# Fitting a minibinder to a Rhizobium DUF982 protein

The site on this Rhizobium DUF982 domain-containing protein poses a problem of mixed chemistry. Its helices expose leucines, a valine and a cysteine among serines and acidic side chains, so a binder must cover nonpolar surface while leaving polar groups with partners or access to water.

Target sequence: MLVTSILETELAVLSLSVQSWYRHYKAKPDDKRSEMICSAALDLFNRGHRTQEELTGMLIARFPLATVDIFIAPASPVVH

Starting sequence of the 76-residue minibinder: MKKTKEELLKELIKIAEEEAKKDPKQSNYLKLIKGYIESGEPKAYKEAFKKAVEAASDRKAIKKIFTLLVLYNLLN

Predicted complex (target, then binder):
Amino acid sequence: MLVTSILETELAVLSLSVQSWYRHYKAKPDDKRSEMICSAALDLFNRGHRTQEELTGMLIARFPLATVDIFIAPASPVVH
Amino acid sequence: MKKTKEELLKELIKIAEEEAKKDPKQSNYLKLIKGYIESGEPKAYKEAFKKAVEAASDRKAIKKIFTLLVLYNLLN
Repeated sequence: MLVTSILETELAVLSLSVQSWYRHYKAKPDDKRSEMICSAALDLFNRGHRTQEELTGMLIARFPLATVDIFIAPASPVVH
Repeated sequence: MKKTKEELLKELIKIAEEEAKKDPKQSNYLKLIKGYIESGEPKAYKEAFKKAVEAASDRKAIKKIFTLLVLYNLLN
């Protein structure tokens, strides 16, 4: 089911969860990091994870900063 | 390449303009979003982002708006 509307309180929960991810890893704000973590938070929310505590915990556990940075990094020139 | 809060709000307006092109009923949201941003009040950006989410036509738009909100809140 596609969620096309979000209550104001749900938007705040989602935003705080992503901010907590940044705070946990002490990561500098970055467009690509934010795109990945925001997409992940919305996907978890759509799967039924609705509390700030649950979303924050899952984001931190599943998307460590090093893993995120690997996924958003430019392609390696190792391919011949 | 540092983005500013002003640049993020301009991107929000661009999204609202795109939504208004898809559905003329959304023109009232565009007016509200621009009004909040132009007011310069400290709390106004929250209302602008809220209205943009309310106006969003699909999940792709919601993701863009939410990403802008998060980036906005991380800046001083």

All structures and binding effects described here come from computation, not measurement.

At the start, binder helix 4 lies across target Leu11, Leu14, Val18, Cys38 and Leu42, while binder Lys3 and Lys50 pair with target Asp31 and Glu8, respectively. Each mutant is made from, and compared with, the best design so far, called the baseline.

## 1. Lys63Arg

Binder Lys63, on helix 4, hydrogen-bonds to target Ser39 and rests against Leu42. Against the target, the Lys63Arg mutant is predicted to perform on par with the baseline, so lysine stays. Arginine touches the same residues without the hydrogen bond, suggesting that either long cationic side chain offers similar packing.

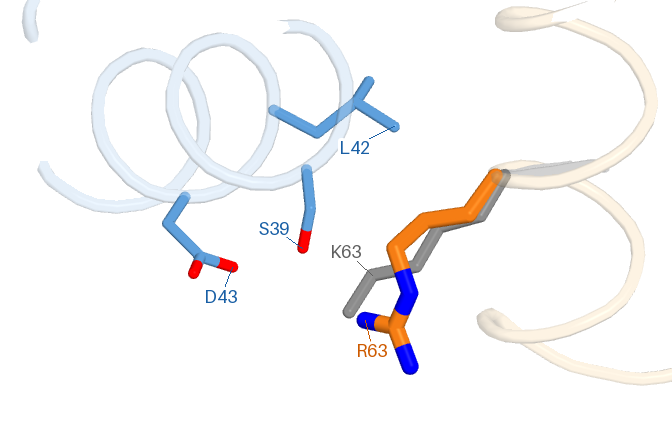
Lys63Arg is shown with the old side chain gray, the new one orange, and target Ser39, Leu42 and Asp43 blue. Each close-up shows one of several predicted models, with close polar atoms joined by dashes; some don't hold up in repeat predictions, and the text doesn't count them.

## 2. Lys50Val

On helix 3, binder Lys50 lies against target Glu8 and forms a salt bridge with it. In terms of predicted binding, Lys50Val is an improvement, and it enters the baseline. Valine keeps the packing without the charge pair. An exposed salt bridge may be worth little once the costs of desolvating and ordering lysine are paid.

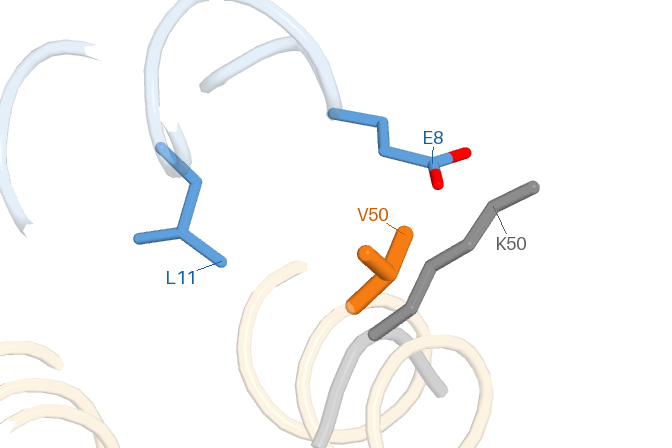
Lys50Val is shown beside target Glu8 and Leu11.

## 3. Lys63Ala, Thr67Asp and Asn73Thr

Along binder helix 4, Lys63 touches target Ser39 and Leu42, Thr67 touches target Ser34 and Glu35, and Asn73 hydrogen-bonds to target Ser15. Together, the edits decrease predicted affinity and are dropped. Ala63 only grazes target Leu42, Thr73 loses the hydrogen bond, and binder Val70 and Leu74 lose some packing. Asp67 hydrogen-bonds to target Ser34 but brings negative charge to an acidic region. Either reduced packing or repulsion could contribute.

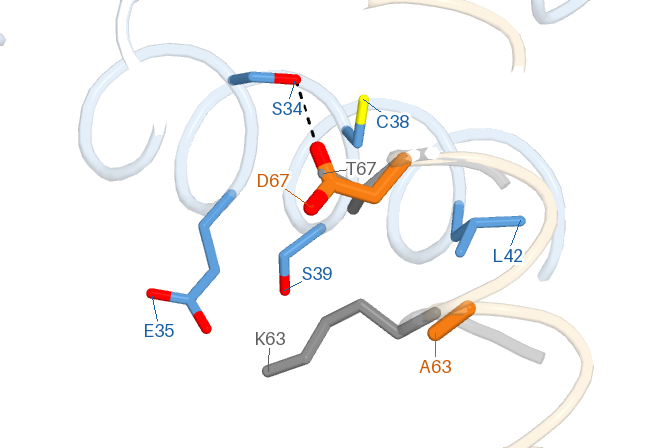
Thr67Asp and Lys63Ala appear with target Ser34, Glu35, Ser39 and Leu42.

## 4. Glu47Lys, Phe66Trp and Val70Leu

Binder Glu47, on helix 3, sits near the like charge of target Glu8. On helix 4, Phe66 spans target Leu11, Leu14, Ser15, Val18, Cys38 and Leu42, while Val70 meets target Ser15, Val18 and Cys38. For this mutant, the model expects binding to fall sharply, and the baseline stands.

The binder shifts, leaving Trp66 on only target Leu11 and Leu42, Leu70 displaced from target Val18, and Lys47 without a stable partner. Added central bulk plausibly outweighs any relief of repulsion, though the edits are not separated.

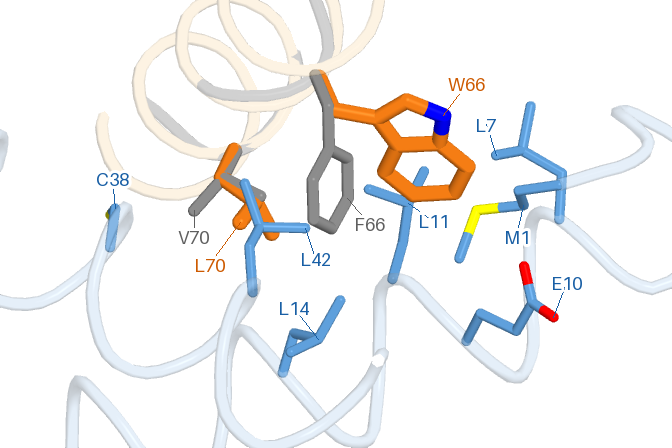
Phe66Trp and Val70Leu appear with target Leu11, Leu14, Cys38 and Leu42, with the old binder laid onto the new pose.

## 5. Ile62Ser

Binder Ile62, on helix 4, contacts target Thr4 in the baseline. The Ile62Ser mutant is predicted to perform worse against the target and is set aside. Serine makes no lasting contact, probably because it is too short and polar to cover this edge of the site.

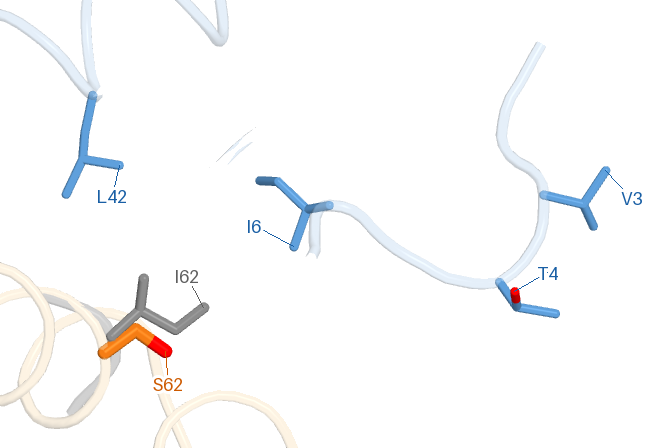
Ile62Ser is shown near target Val3, Thr4, Ile6 and Leu42.

## 6. Phe66Ser

Binder Phe66 covers the nonpolar centre of the site, including target Leu14, Val18 and Cys38. For modelled binding, Phe66Ser is a large step backward and is not kept. No reliable pose emerges, so new contacts cannot be assigned. The likely cause is the loss of hydrophobic burial that a small hydroxyl side chain cannot replace.

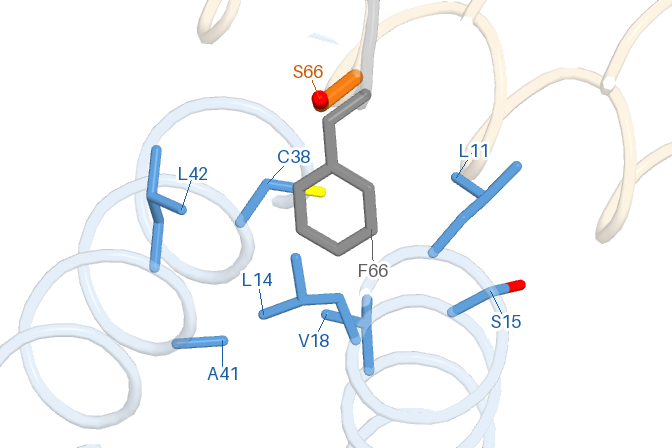
Phe66Ser is shown with target Leu11, Leu14, Val18, Cys38 and Leu42.

## 7. Phe66Leu and Leu69Tyr

Binder Phe66 occupies the central patch, and Leu69, a helical turn away, touches target Leu11. The paired edits increase computed affinity, and both are carried forward. Leu66 contacts target Leu14 and Cys38, Tyr69 reaches target Leu11 and Ser15, and binder Lys46 gains a salt bridge to target Glu8. Leucine may preserve central burial while tyrosine covers its more polar rim, but neither edit can be credited alone.

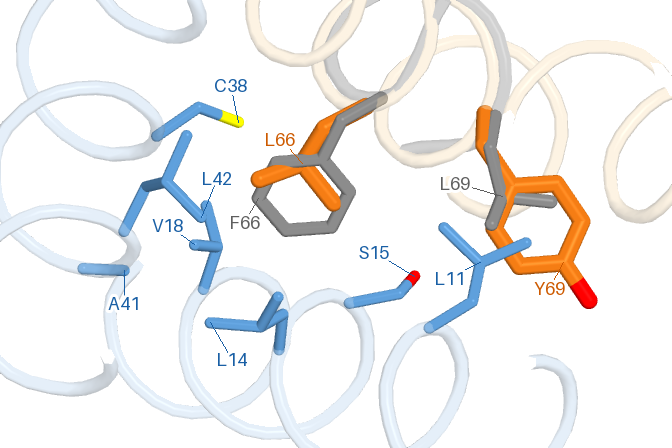
Phe66Leu and Leu69Tyr appear with target Leu11, Leu14, Ser15 and Cys38.

## 8. Tyr45Ala and Thr67Ala

Binder Tyr45, on helix 3, has no regular target partner, whereas Thr67 lies against target Ser34 and Glu35. The model expects binding to fall with these edits, and neither is retained. Ala67 only brushes target Cys38, and binder Lys3 and Leu71 lose contact with target Asp31. Threonine may help seat this side of the interface, although removing tyrosine could also disturb the binder's fold.

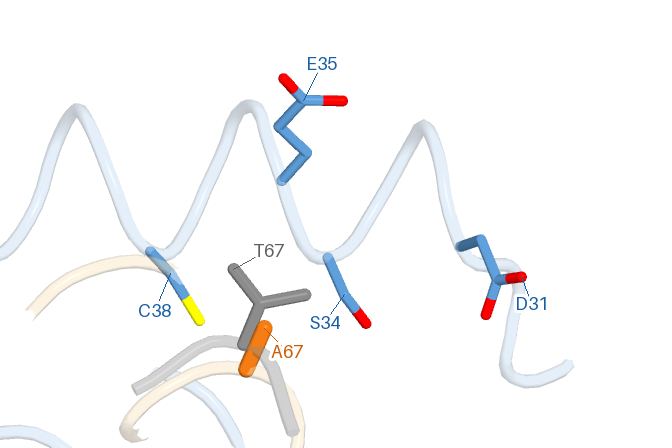
Thr67Ala is shown with target Asp31, Ser34, Glu35 and Cys38.

## 9. Met1Ser

Binder Met1, in the amino-terminal loop, makes no persistent target contact. Against the target, the Met1Ser mutant is predicted to perform better, and it becomes the baseline. Serine makes no such contact either, so the interface does not explain the gain.

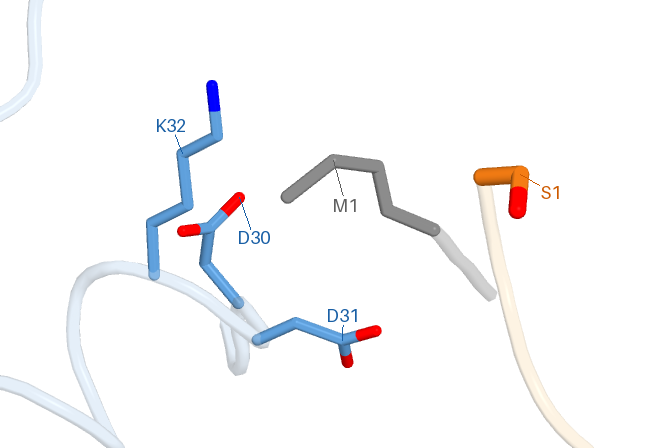
Met1Ser is shown with target Asp30, Asp31 and Lys32.

## 10. Glu54Leu and Asn73Tyr

Binder Glu54, on helix 3, touches and hydrogen-bonds to target Thr4, while Asn73 now only skims target Ser15 and Gln19. In predicted binding, this pair is a step backward and is discarded. Leu54 instead meets target Leu7, and Tyr73 scarcely reaches target Gln19. The added nonpolar surface may bury too little to repay the lost polar interaction.

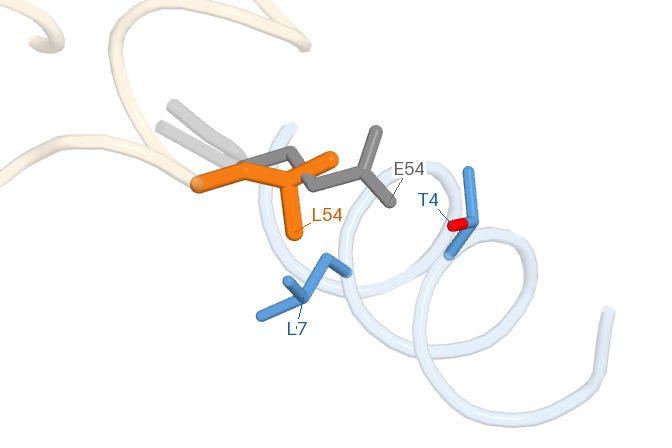
Glu54Leu is shown beside target Thr4 and Leu7.

## 11. Leu66Phe and Leu71Phe

On binder helix 4, Leu66 now contacts target Leu14, Ser15, Cys38 and Leu42, and Leu71 meets target Asp31 and Ser34. The two edits greatly decrease predicted affinity, and both leucines stay. The mutant has no dependable placement on the target. Earlier baselines accommodate Phe66, so crowding at position 71 is plausible, but Phe66 might also fit poorly beside the newer Tyr69.

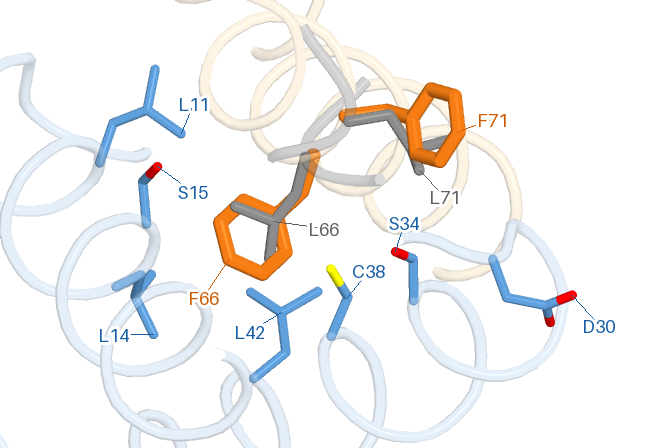
Leu66Phe and Leu71Phe appear with target Leu14, Ser34, Cys38 and Leu42.

## 12. Lys63Gln and Leu71Gly

Binder Lys63 rests on target Ser39 and Leu42, and Leu71 on target Asp31 and Ser34. Here the model expects binding to fall steeply, leaving the baseline unchanged. Gln63 keeps its packing and binder Arg59 gains hydrogen bonds to target Ser39, but Gly71 loses contact and binder Lys3 loses its salt bridge. Glycine's flexibility may destabilize helix 4, though its effect is not isolated.

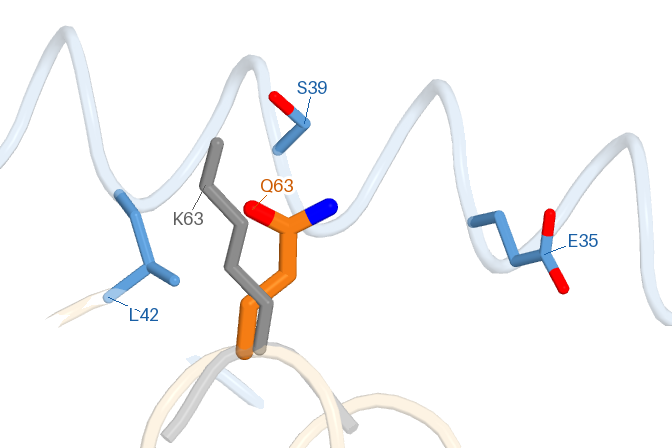
Lys63Gln is shown with target Glu35, Ser39 and Leu42.

## 13. Val70Met

Binder Val70 sits among target Ser15, Val18 and Cys38. The Val70Met mutant is predicted to perform far worse than the baseline, so valine remains. No trustworthy complex emerges. Methionine is also nonpolar but longer, which suggests a tight space suited to a compact side chain, consistent with the earlier mutant containing Val70Leu.

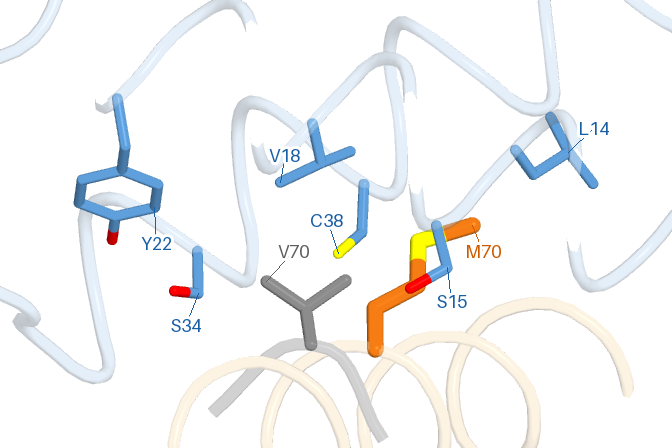
Val70Met is shown among target Ser15, Val18, Tyr22 and Cys38.

## 14. Lys51Ala

Binder Lys51, on helix 3, has only a glancing contact with target Thr4. For computed binding, Lys51Ala is neither a gain nor a loss and is not adopted. That contact disappears while binder Val53 picks up target Leu7, suggesting that this lysine contributes little.

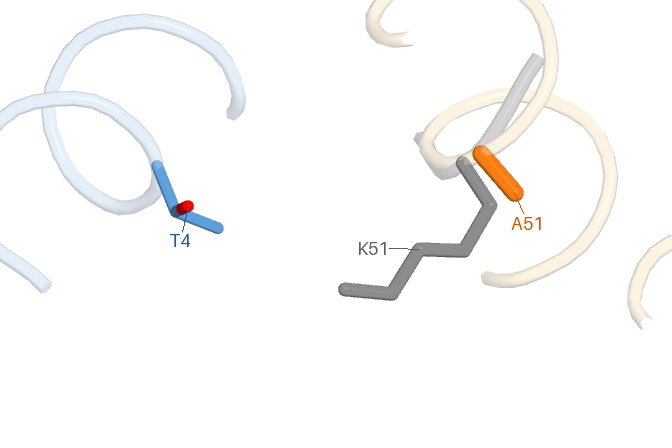
Lys51Ala is shown near target Thr4.

## 15. Lys14Glu

Binder Lys14 lies on helix 1, away from the target. The Lys14Glu edit does not appreciably alter predicted affinity, and the baseline keeps lysine. Glutamate also finds no target partner, so the charge reversal is probably too remote to matter.

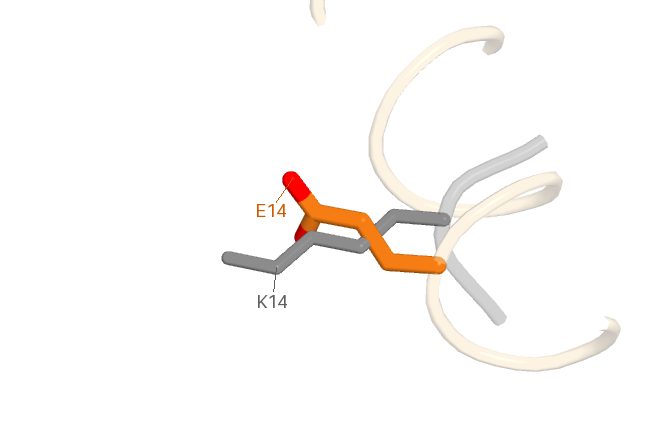
Lys14Glu is shown with no target residue close enough to draw.

## 16. Val53Ala, Lys63Leu and Leu71Ala

Binder Val53, on helix 3, touches target Leu11, while Lys63 meets target Ser39 and Leu42, and Leu71 meets target Asp31 and Ser34. For this combination, the model expects binding to rise, and all three edits join the baseline.

Leu63 adds target Cys38 to its contacts, Ala53 only grazes target Leu11, and Ala71 stands clear. Binder Arg59 and Asn73 gain hydrogen bonds to target Ser39 and Ser15, respectively. Leucine plausibly extends the nonpolar core, while alanine, unlike glycine, removes bulk yet favors a helix. The individual contributions remain unresolved.

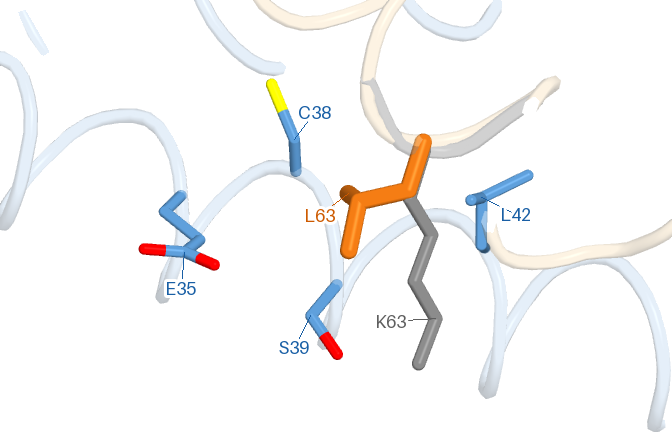
Lys63Leu is shown with target Glu35, Cys38, Ser39 and Leu42.

## 17. Lys25Ser and Ala71Leu

Neither binder Lys25, on helix 2, nor Ala71, on helix 4, consistently touches the target. In predicted binding, these edits are a large step backward and are dropped. Ser25 stays out of contact, while Leu71 regains target Asp31 and Ser34, and binder Leu63 and Thr67 meet target Glu35. Added contacts do not readily explain a loss. Leucine, tolerated earlier, may bury acidic groups unfavorably in this background, or serine may weaken helix 2.

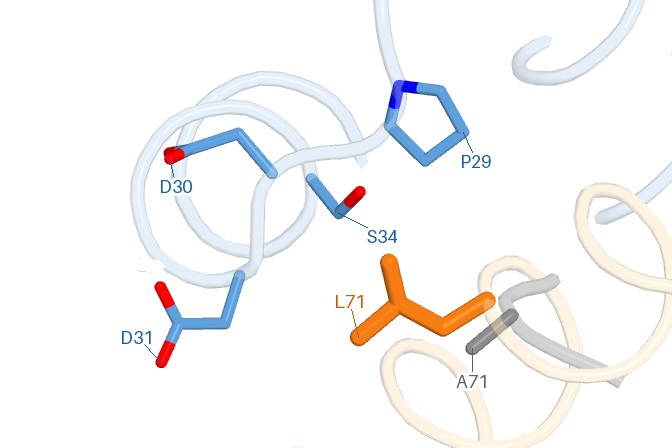
Ala71Leu is shown with target Pro29, Asp30, Asp31 and Ser34.

## 18. Gly35Ala

Binder Gly35, on helix 2, lies outside the interface. Against the target, the Gly35Ala mutant is predicted to perform far worse, and glycine is retained. Alanine makes no target contact, yet binder Lys3 loses its salt bridge to target Asp31. The added methyl may disturb packing among the binder's helices, but the contacts do not establish a cause.

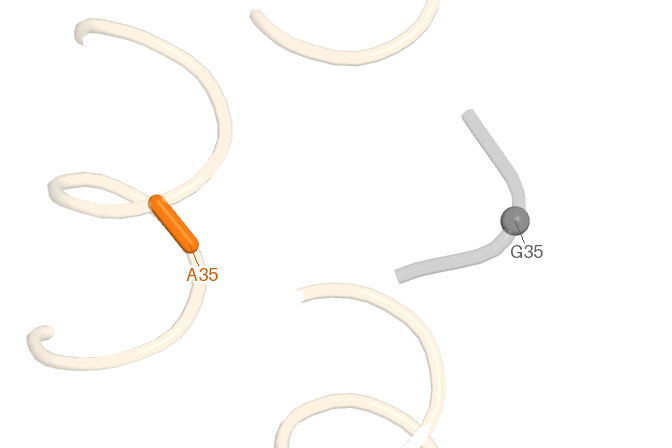
Gly35Ala is shown with the old binder laid onto the new pose and no target residue near enough to draw.

## The resulting design and the target's preferences

The best design is mutant 16, which carries Met1Ser, Lys50Val, Val53Ala, Lys63Leu, Phe66Leu, Leu69Tyr and Leu71Ala. It is predicted to bind far better than the starting design, with a confidently modelled interface.

Final sequence: SKKTKEELLKELIKIAEEEAKKDPKQSNYLKLIKGYIESGEPKAYKEAFVKAAEAASDRKAILKILTLYVAYNLLN

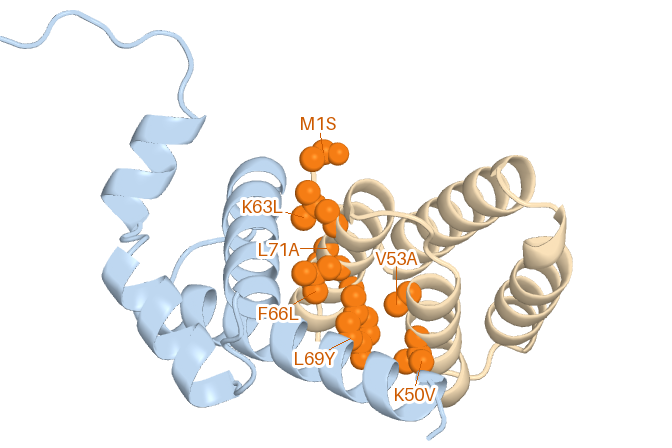
The whole final complex shows the target in pale blue, the binder in pale orange, and side chains that differ from the start as orange spheres.

The predictions favor a closely fitted nonpolar face on binder helix 4. Leu63, Leu66 and compact Val70 cover the patch formed by target Leu14, Val18, Cys38 and Leu42. Around them, Ile62 meets target Leu42, Tyr69 covers target Leu11 and Ser15, and Leu74 reaches target Tyr22 and Pro29. In this setting, the favored design has alanine at position 71 and keeps threonine at 67.

At the rim, it pairs binder Lys3, Lys46 and Arg59 with target Asp31, Glu8 and Asp43, respectively, while Arg59 and Asn73 hydrogen-bond to target serines. Not every charge pair appears necessary, since valine is preferred to lysine at binder position 50.

The predictions most directly disfavor serine at binder positions 62 or 66, methionine at 70 and alanine in place of Gly35. Combined edits also caution, less conclusively, against tryptophan at 66, aspartate or alanine at 67, replacing Asn73, and glycine or bulky side chains at 71.